Designing a minibinder for an L,D-TPase catalytic domain

The surface covered by this binder is mostly beta sheet, bordered by loops and a stretch of helix. It belongs to an L,D-TPase catalytic domain-containing protein from Actinomycetes, and the sequence shown may be a single domain of it.

Target sequence: MLHVYVSITAQHLWECSGENLLMDSAVTTGASGFDPDYATPTGTFAISRMTRDTELVGHDRHGSWDDHVAYWMPFDDGDVGFHDASWQTFPFGTDGYLQNGSHGCVHMPTDAIAHLYKDVEVGTRVTVR

Starting binder, 63 residues: RHVRLTDDPPLEAALAFIQLLAEGDDPASEEYRQSFLSLLRRYKLTPEERRIARARYRAYAER

Predicted starting complex, target first:
């Protein structure tokens, strides 16, 4: 059974099938150092949808965004998920996320999310800590 | 057939995963122990790095 793990403190993701580690990658999570409301939610969730070539649009008290992503896999009540972030200018897997991370989503390098997208399905479990 | 899609040092990723799994609901279970041993084989760690990772796991598992 597939299970995806994310560590906020390590800025890292692991994809597992039972006892087998299939893939691991650096990620960038929510900018909790900029705004605590941007923290990526912790807990155990499930991927609810999987789409390609999606526009992610939103706004809040800090501004608006409209981002095109090649892959979109939400896992909490539809507002937070995995996606690629071709516009991200600082390295994945660093403390740069604290000030410059996402609005809560888990940014992945494009090759990592392409790999994940091929393996997982709706209902795949996701644990964020 | 583990694929690493990152440039991060494998020891740090292995240690982070050990910590993440150990902070779960059943860190001392036999299933967790088997998963950890299997995961260590997937990382290409040096002998010294393996020693560090095993010591870290033991500290969690024996609490």
């Amino acid at each position: 059974m597939l299970h995806v793990y994310v560590s906020i403190t390590a800025q890292h993701l692991w994809e597992c099938s039972g006892e087998n580690l299939l893939m691991d990658s650096a990620v960038t999570t929510g900018a909790s150092g900029f705004d605590p409301d941007y923290a990526t939610p912790t807990g155990t969730f499930a991927i609810s949808r999987m789409t390609r070539d999606t526009e992610l649009v939103g706004h809040d008290r800090h501004g608006s965004w409209d981002d095109h992503v090649a892959y979109w896999m939400p896992f909490d009540d539809g507002d937070v998920g995995f996606h690629d972030a071709s516009w991200q200018t600082f390295p994945f897997g660093t403390d740069g996320y604290l000030q410059n991370g996402s609005h809560g989503c888990v940014h992945m390098p494009t090759d990592a999310i392409a790999h994940l997208y091929k393996d997982v399905e709706v209902g795949t479990r996701v644990t964020v800590r | 057939r583990h694929v690493r899609l990152t440039d991060d040092p494998p020891l740090e990723a292995a240690l982070a995963f050990i910590q993440l799994l150990a902070e779960g609901d059943d860190p001392a279970s036999e299933e967790y122990r088997q998963s950890f041993l299997s995961l260590l084989r997937r990382y290409k760690l040096t002998p010294e790095e393996r020693r560090i990772a095993r010591a870290r796991y033991r500290a969690y598992a024996e609490r």

At the outset, a short binder strand spanning V3 to L5 pairs its backbone with target L22 and D24. The binder's first helix lies across target Y5 and W14, while its second runs past target E19 to L21. All structures and outcomes here are computed predictions about the interface, untested by experiment. Each trial makes one substitution in the current lead, the best design so far, and is judged against it.

What happens when R42W puts tryptophan in the binder's second helix?

Result: A predicted gain, and R42W is carried forward. Arginine hydrogen bonds to target N20 and rests against L21. Tryptophan gives up that bond but spreads over target L21, L22 and M23 and hydrogen bonds to D24, as binder H2 loses contacts there. A broad ring with a hydrogen bond donor probably suits this partly nonpolar stretch.

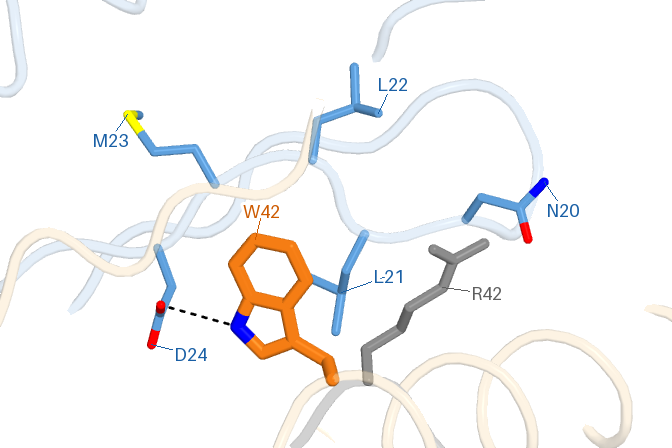
R42W, with the old side chain in gray, the new one in orange and target N20, L21, L22, M23 and D24 in blue. Here and below, any dashes link polar atoms that lie close in one sampled model; only those that persist from model to model count as bonds in the text.

How does W42L fare at the same binder position?

Result: The predicted loss is large, so tryptophan stays. Leucine still touches target L21 but misses L22 and M23, and its side chain cannot hydrogen bond to D24. Being hydrophobic is apparently not enough here.

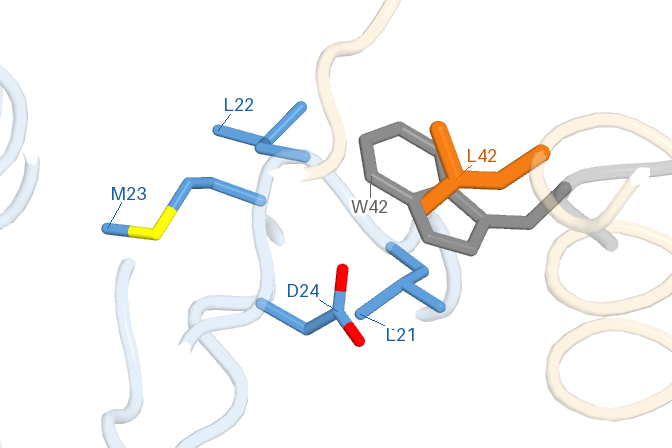
W42L beside target L21, L22, M23 and D24.

What does Y43E do in the loop after the binder's second helix?

Result: It brings a large predicted loss. Tyrosine hydrogen bonds to target W14 and D24, whereas glutamate finds no lasting partner. The substitution also puts a negative charge where the binder meets the acidic target D24, which may add repulsion.

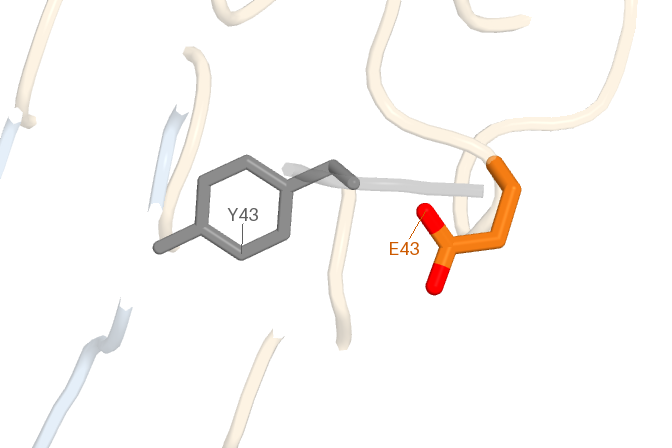
The Y43E site, with the earlier binder overlaid on the new pose.

What comes of S38Y, in the binder's second helix?

Result: A large predicted loss. Serine hydrogen bonds to the backbone of target E19 and L21. Tyrosine instead leans against target N20 and L21, and binder W42 loses touch with target L22. The ring is probably too bulky for such a close approach to the target backbone.

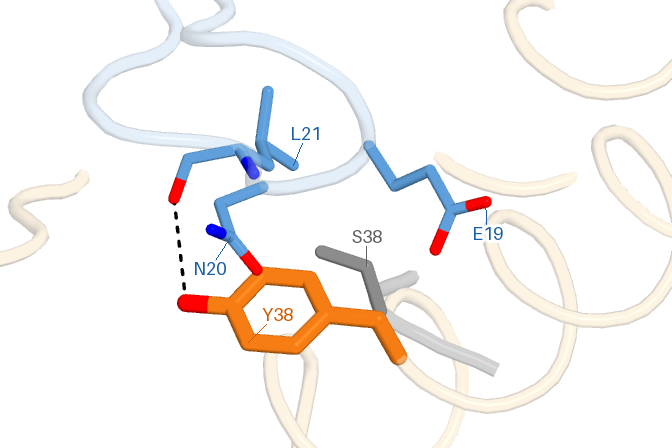
S38Y with target E19, N20 and L21.

And what of S38F, with phenylalanine at that binder position?

Result: This too is a large predicted loss. Phenylalanine contacts target E19 but has no hydroxyl to replace serine's hydrogen bonds. That both aromatic residues fare poorly suggests the trouble lies with the ring itself.

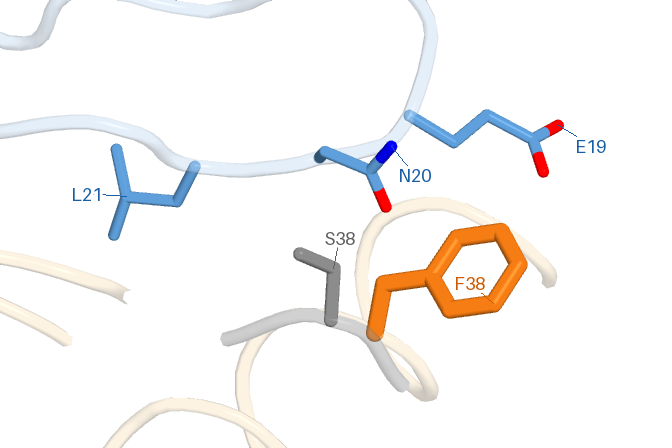
S38F with target E19, N20 and L21.

How does the binder respond to S35A, a turn earlier in that helix?

Result: With a large predicted loss. Serine and alanine both only graze target E19, and the one other change is that binder E31 parts from that same residue. These contacts do not explain the size of the effect.

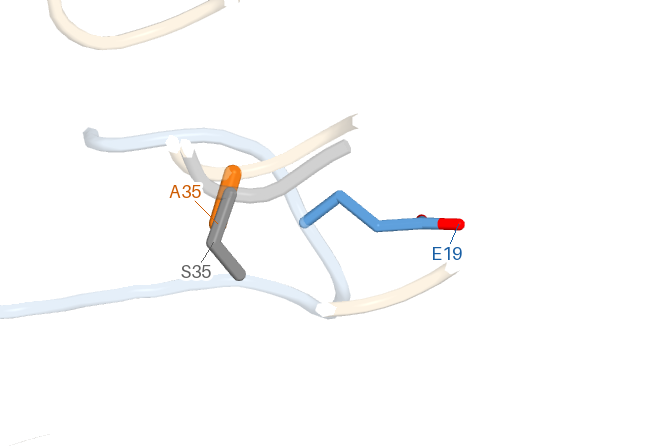
S35A near target E19.

What follows from L5Y in the binder's strand?

Result: A large predicted gain, and L5Y joins R42W in the current lead. Leucine sits against target M23 and A112 and pairs its backbone with D24. Tyrosine keeps all this, adds contact with target S25, D111 and H115, and hydrogen bonds to H115. Its backbone also bonds to target S25 and A26. The longer side chain seems to bridge the target's strand and helix while helping the strand pairing extend.

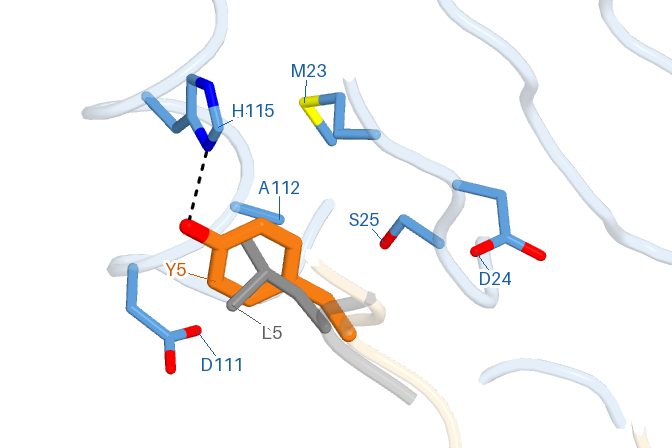
L5Y among target M23, D24, S25, D111, A112 and H115.

What is the effect of W42A in the binder's second helix?

Result: The substitution gives a predicted loss. In the current lead, tryptophan lies over target C16, E19, N20 and L21 and hydrogen bonds to the E19 backbone. Alanine reaches only target L21. Although the ring's partners differ between models, its broad coverage again appears useful.

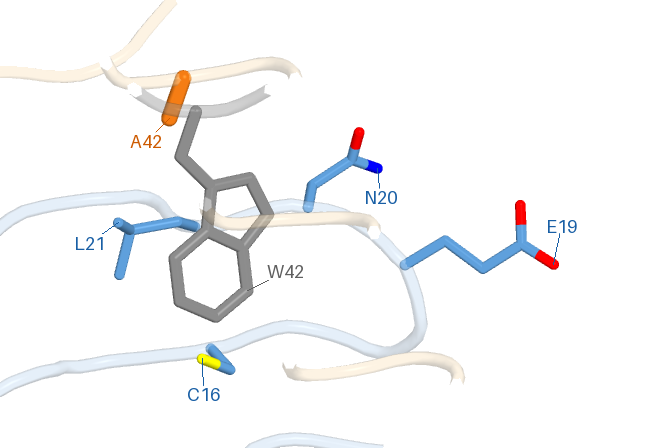
W42A with target C16, E19, N20 and L21.

How does Y5K fare in the binder's strand?

Result: A large loss is predicted. Lysine lies against the same target residues as tyrosine and keeps the backbone pairing with D24, but the hydrogen bonds to target H115, S25 and A26 disappear. No salt bridge forms with target D111. As with leucine, a chain without tyrosine's rigid ring and hydroxyl seems less able to seat the strand.

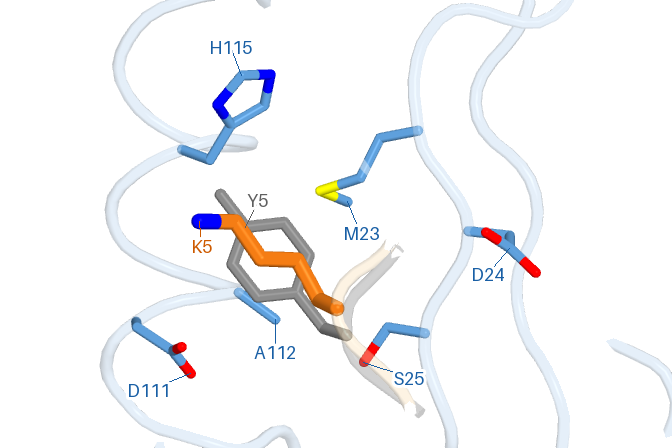
Y5K among target M23, D24, S25, D111, A112 and H115.

What happens with F17K in the binder's first helix?

Result: A large predicted loss. Phenylalanine nestles against the aromatic target residues Y5 and W14, while lysine keeps only W14. The backbone of binder L20 also loses its hydrogen bond to target R129. A flexible, charged chain is probably a poor match for this aromatic patch.

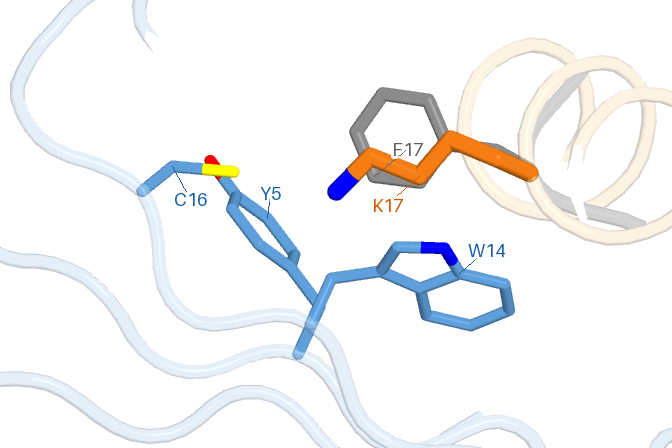
F17K facing target Y5, W14 and C16.

What does T6L do in the loop just past the binder's strand?

Result: It leads to a large predicted loss. Threonine touches target H12, S25 and A26. Leucine keeps A26 but trades the others for target F92 and P109, and the backbone bond from binder Y5 to target S25 goes. The larger side chain may disturb the end of the paired strand.

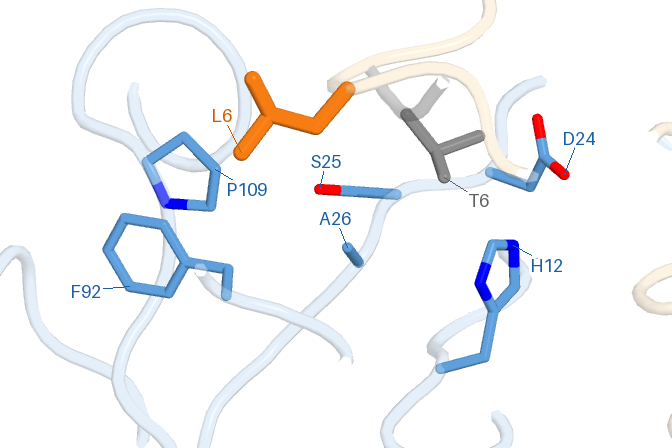
T6L with target H12, D24, S25, A26, F92 and P109.

How does A13W play out in the binder's first helix?

Result: The outcome is a large predicted loss. Alanine only brushes target H12, W14 and D24. Tryptophan makes firmer contact with H12, but binder T6 leaves target A26, binder W42 leaves target C16, and binder R41 loses its salt bridge to target E19. The added bulk plausibly nudges other parts of the binder out of place.

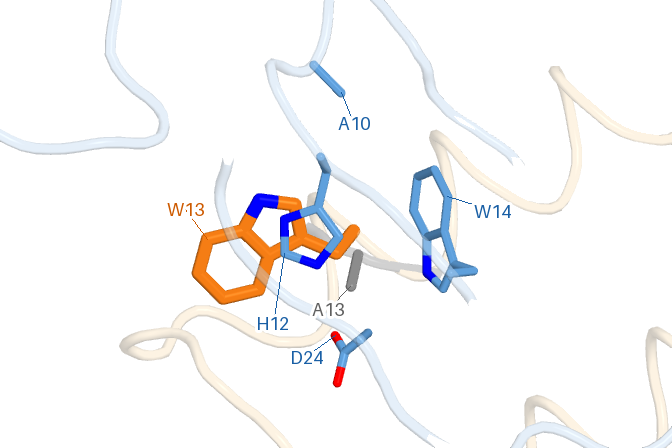
A13W near target A10, H12, W14 and D24.

What comes of F17M, in the same binder helix?

Result: Another large predicted loss. Like lysine, methionine holds on to target W14 and lets go of target Y5. Since methionine is uncharged, charge cannot account for both results. The likelier requirement is a ring that spans the aromatic pair.

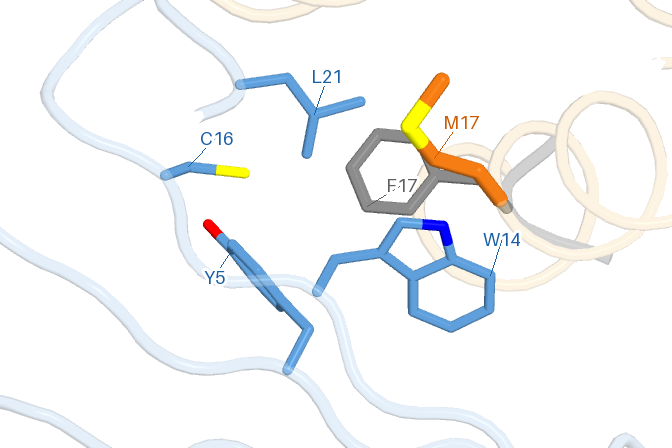
F17M facing target Y5, W14, C16 and L21.

What is the effect of D8Q, in the loop before the binder's first helix?

Result: The prediction is essentially unchanged, and the current lead keeps aspartate. Glutamine turns a glancing contact with target H12 into closer packing and a hydrogen bond. Such a bond may do little more than replace one with water.

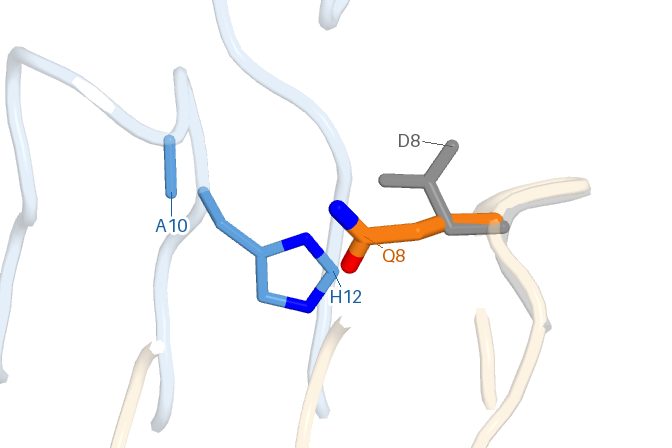
D8Q beside target A10 and H12.

How does the binder respond to L20Q in its first helix?

Result: The predicted loss is large. Leucine fits among target Y5, S7, W14 and R129, with its backbone hydrogen bonded to R129. Glutamine retains only a faint contact with R129, and the binder shifts on the target. This suggests that leucine is a nonpolar anchor that a polar amide cannot replace.

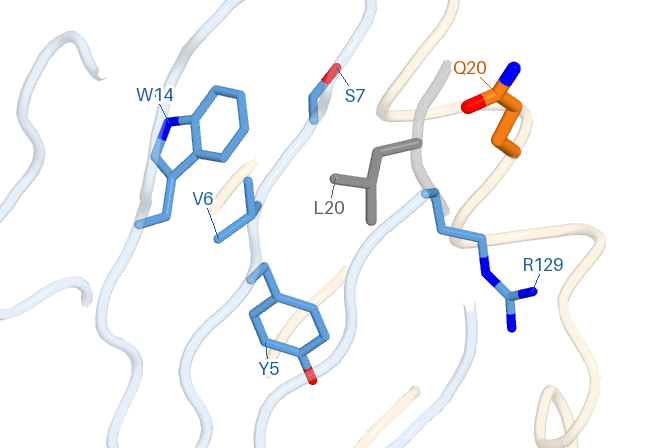
L20Q with target Y5, V6, S7, W14 and R129.

What follows from D26E, in the loop between the binder's first and second helices?

Result: A predicted gain, so D26E enters the current lead. Aspartate has no stable contact with the target, but glutamate, longer by one methylene group, forms a salt bridge with target R129. The backbone of binder L21 also picks up a hydrogen bond to that arginine, though some contacts elsewhere lapse. With the charge unchanged, reach is the likely explanation.

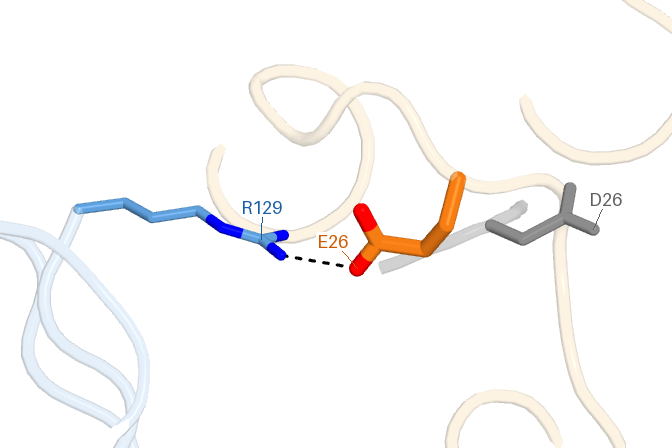
D26E and target R129, with the earlier binder overlaid on the new pose.

What happens with S38T in the binder's second helix?

Result: It produces a large predicted loss. Threonine keeps serine's contacts with target E19, N20 and L21 and even adds a hydrogen bond to the E19 backbone, so its own contacts do not explain the result. Nearby, binder Q34 separates from target G18 and E19, and binder S35 from target Y5. Even an extra methyl group may unsettle the helix, consistent with the aromatic substitutions here.

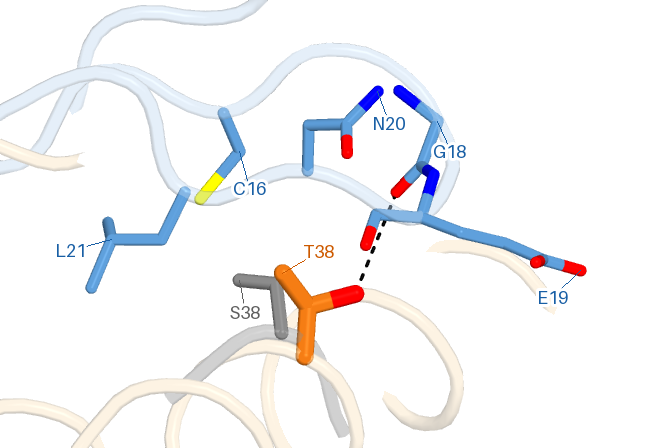
S38T with target C16, G18, E19, N20 and L21.

The best design overall combines L5Y, D26E and R42W. It shows a large predicted gain over the start, and its interface is modelled with confidence.

Final binder: RHVRYTDDPPLEAALAFIQLLAEGDEPASEEYRQSFLSLLRWYKLTPEERRIARARYRAYAER

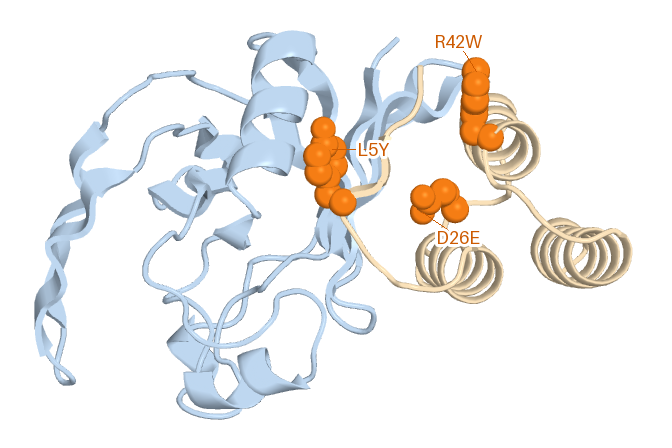
The whole final complex, with the target in pale blue, the binder in pale orange and the side chains that differ from the start as orange spheres.

What does this target want from a binder?

The predictions favor a short strand paired with the target backbone from L22 to A26. Tyrosine is preferred over leucine or lysine at binder position 5, where it reaches the target helix and hydrogen bonds to H115. Next to it, at binder position 6, compact threonine does better than leucine.

Along the binder's first helix, they favor an aromatic ring at position 17 against target Y5 and W14, and a nonpolar leucine at position 20 between target Y5 and R129. In the following loop, position 26 benefits from an acidic side chain long enough to reach target R129.

In and just beyond the binder's second helix, they favor serines at positions 35 and 38, a broad tryptophan at 42 over target N20 and L21, and a tyrosine at 43 that hydrogen bonds to target W14 and D24. In the final model, binder S35 hydrogen bonds to target Y5, a possible clue to why alanine serves poorly there.

The predictions argue against added bulk at binder positions 6, 13 and 38, against removing the aromatic rings at 5, 17, 42 and 43, and against a polar side chain at 20. A new local contact does not guarantee a predicted gain, especially when contacts elsewhere along the interface give way.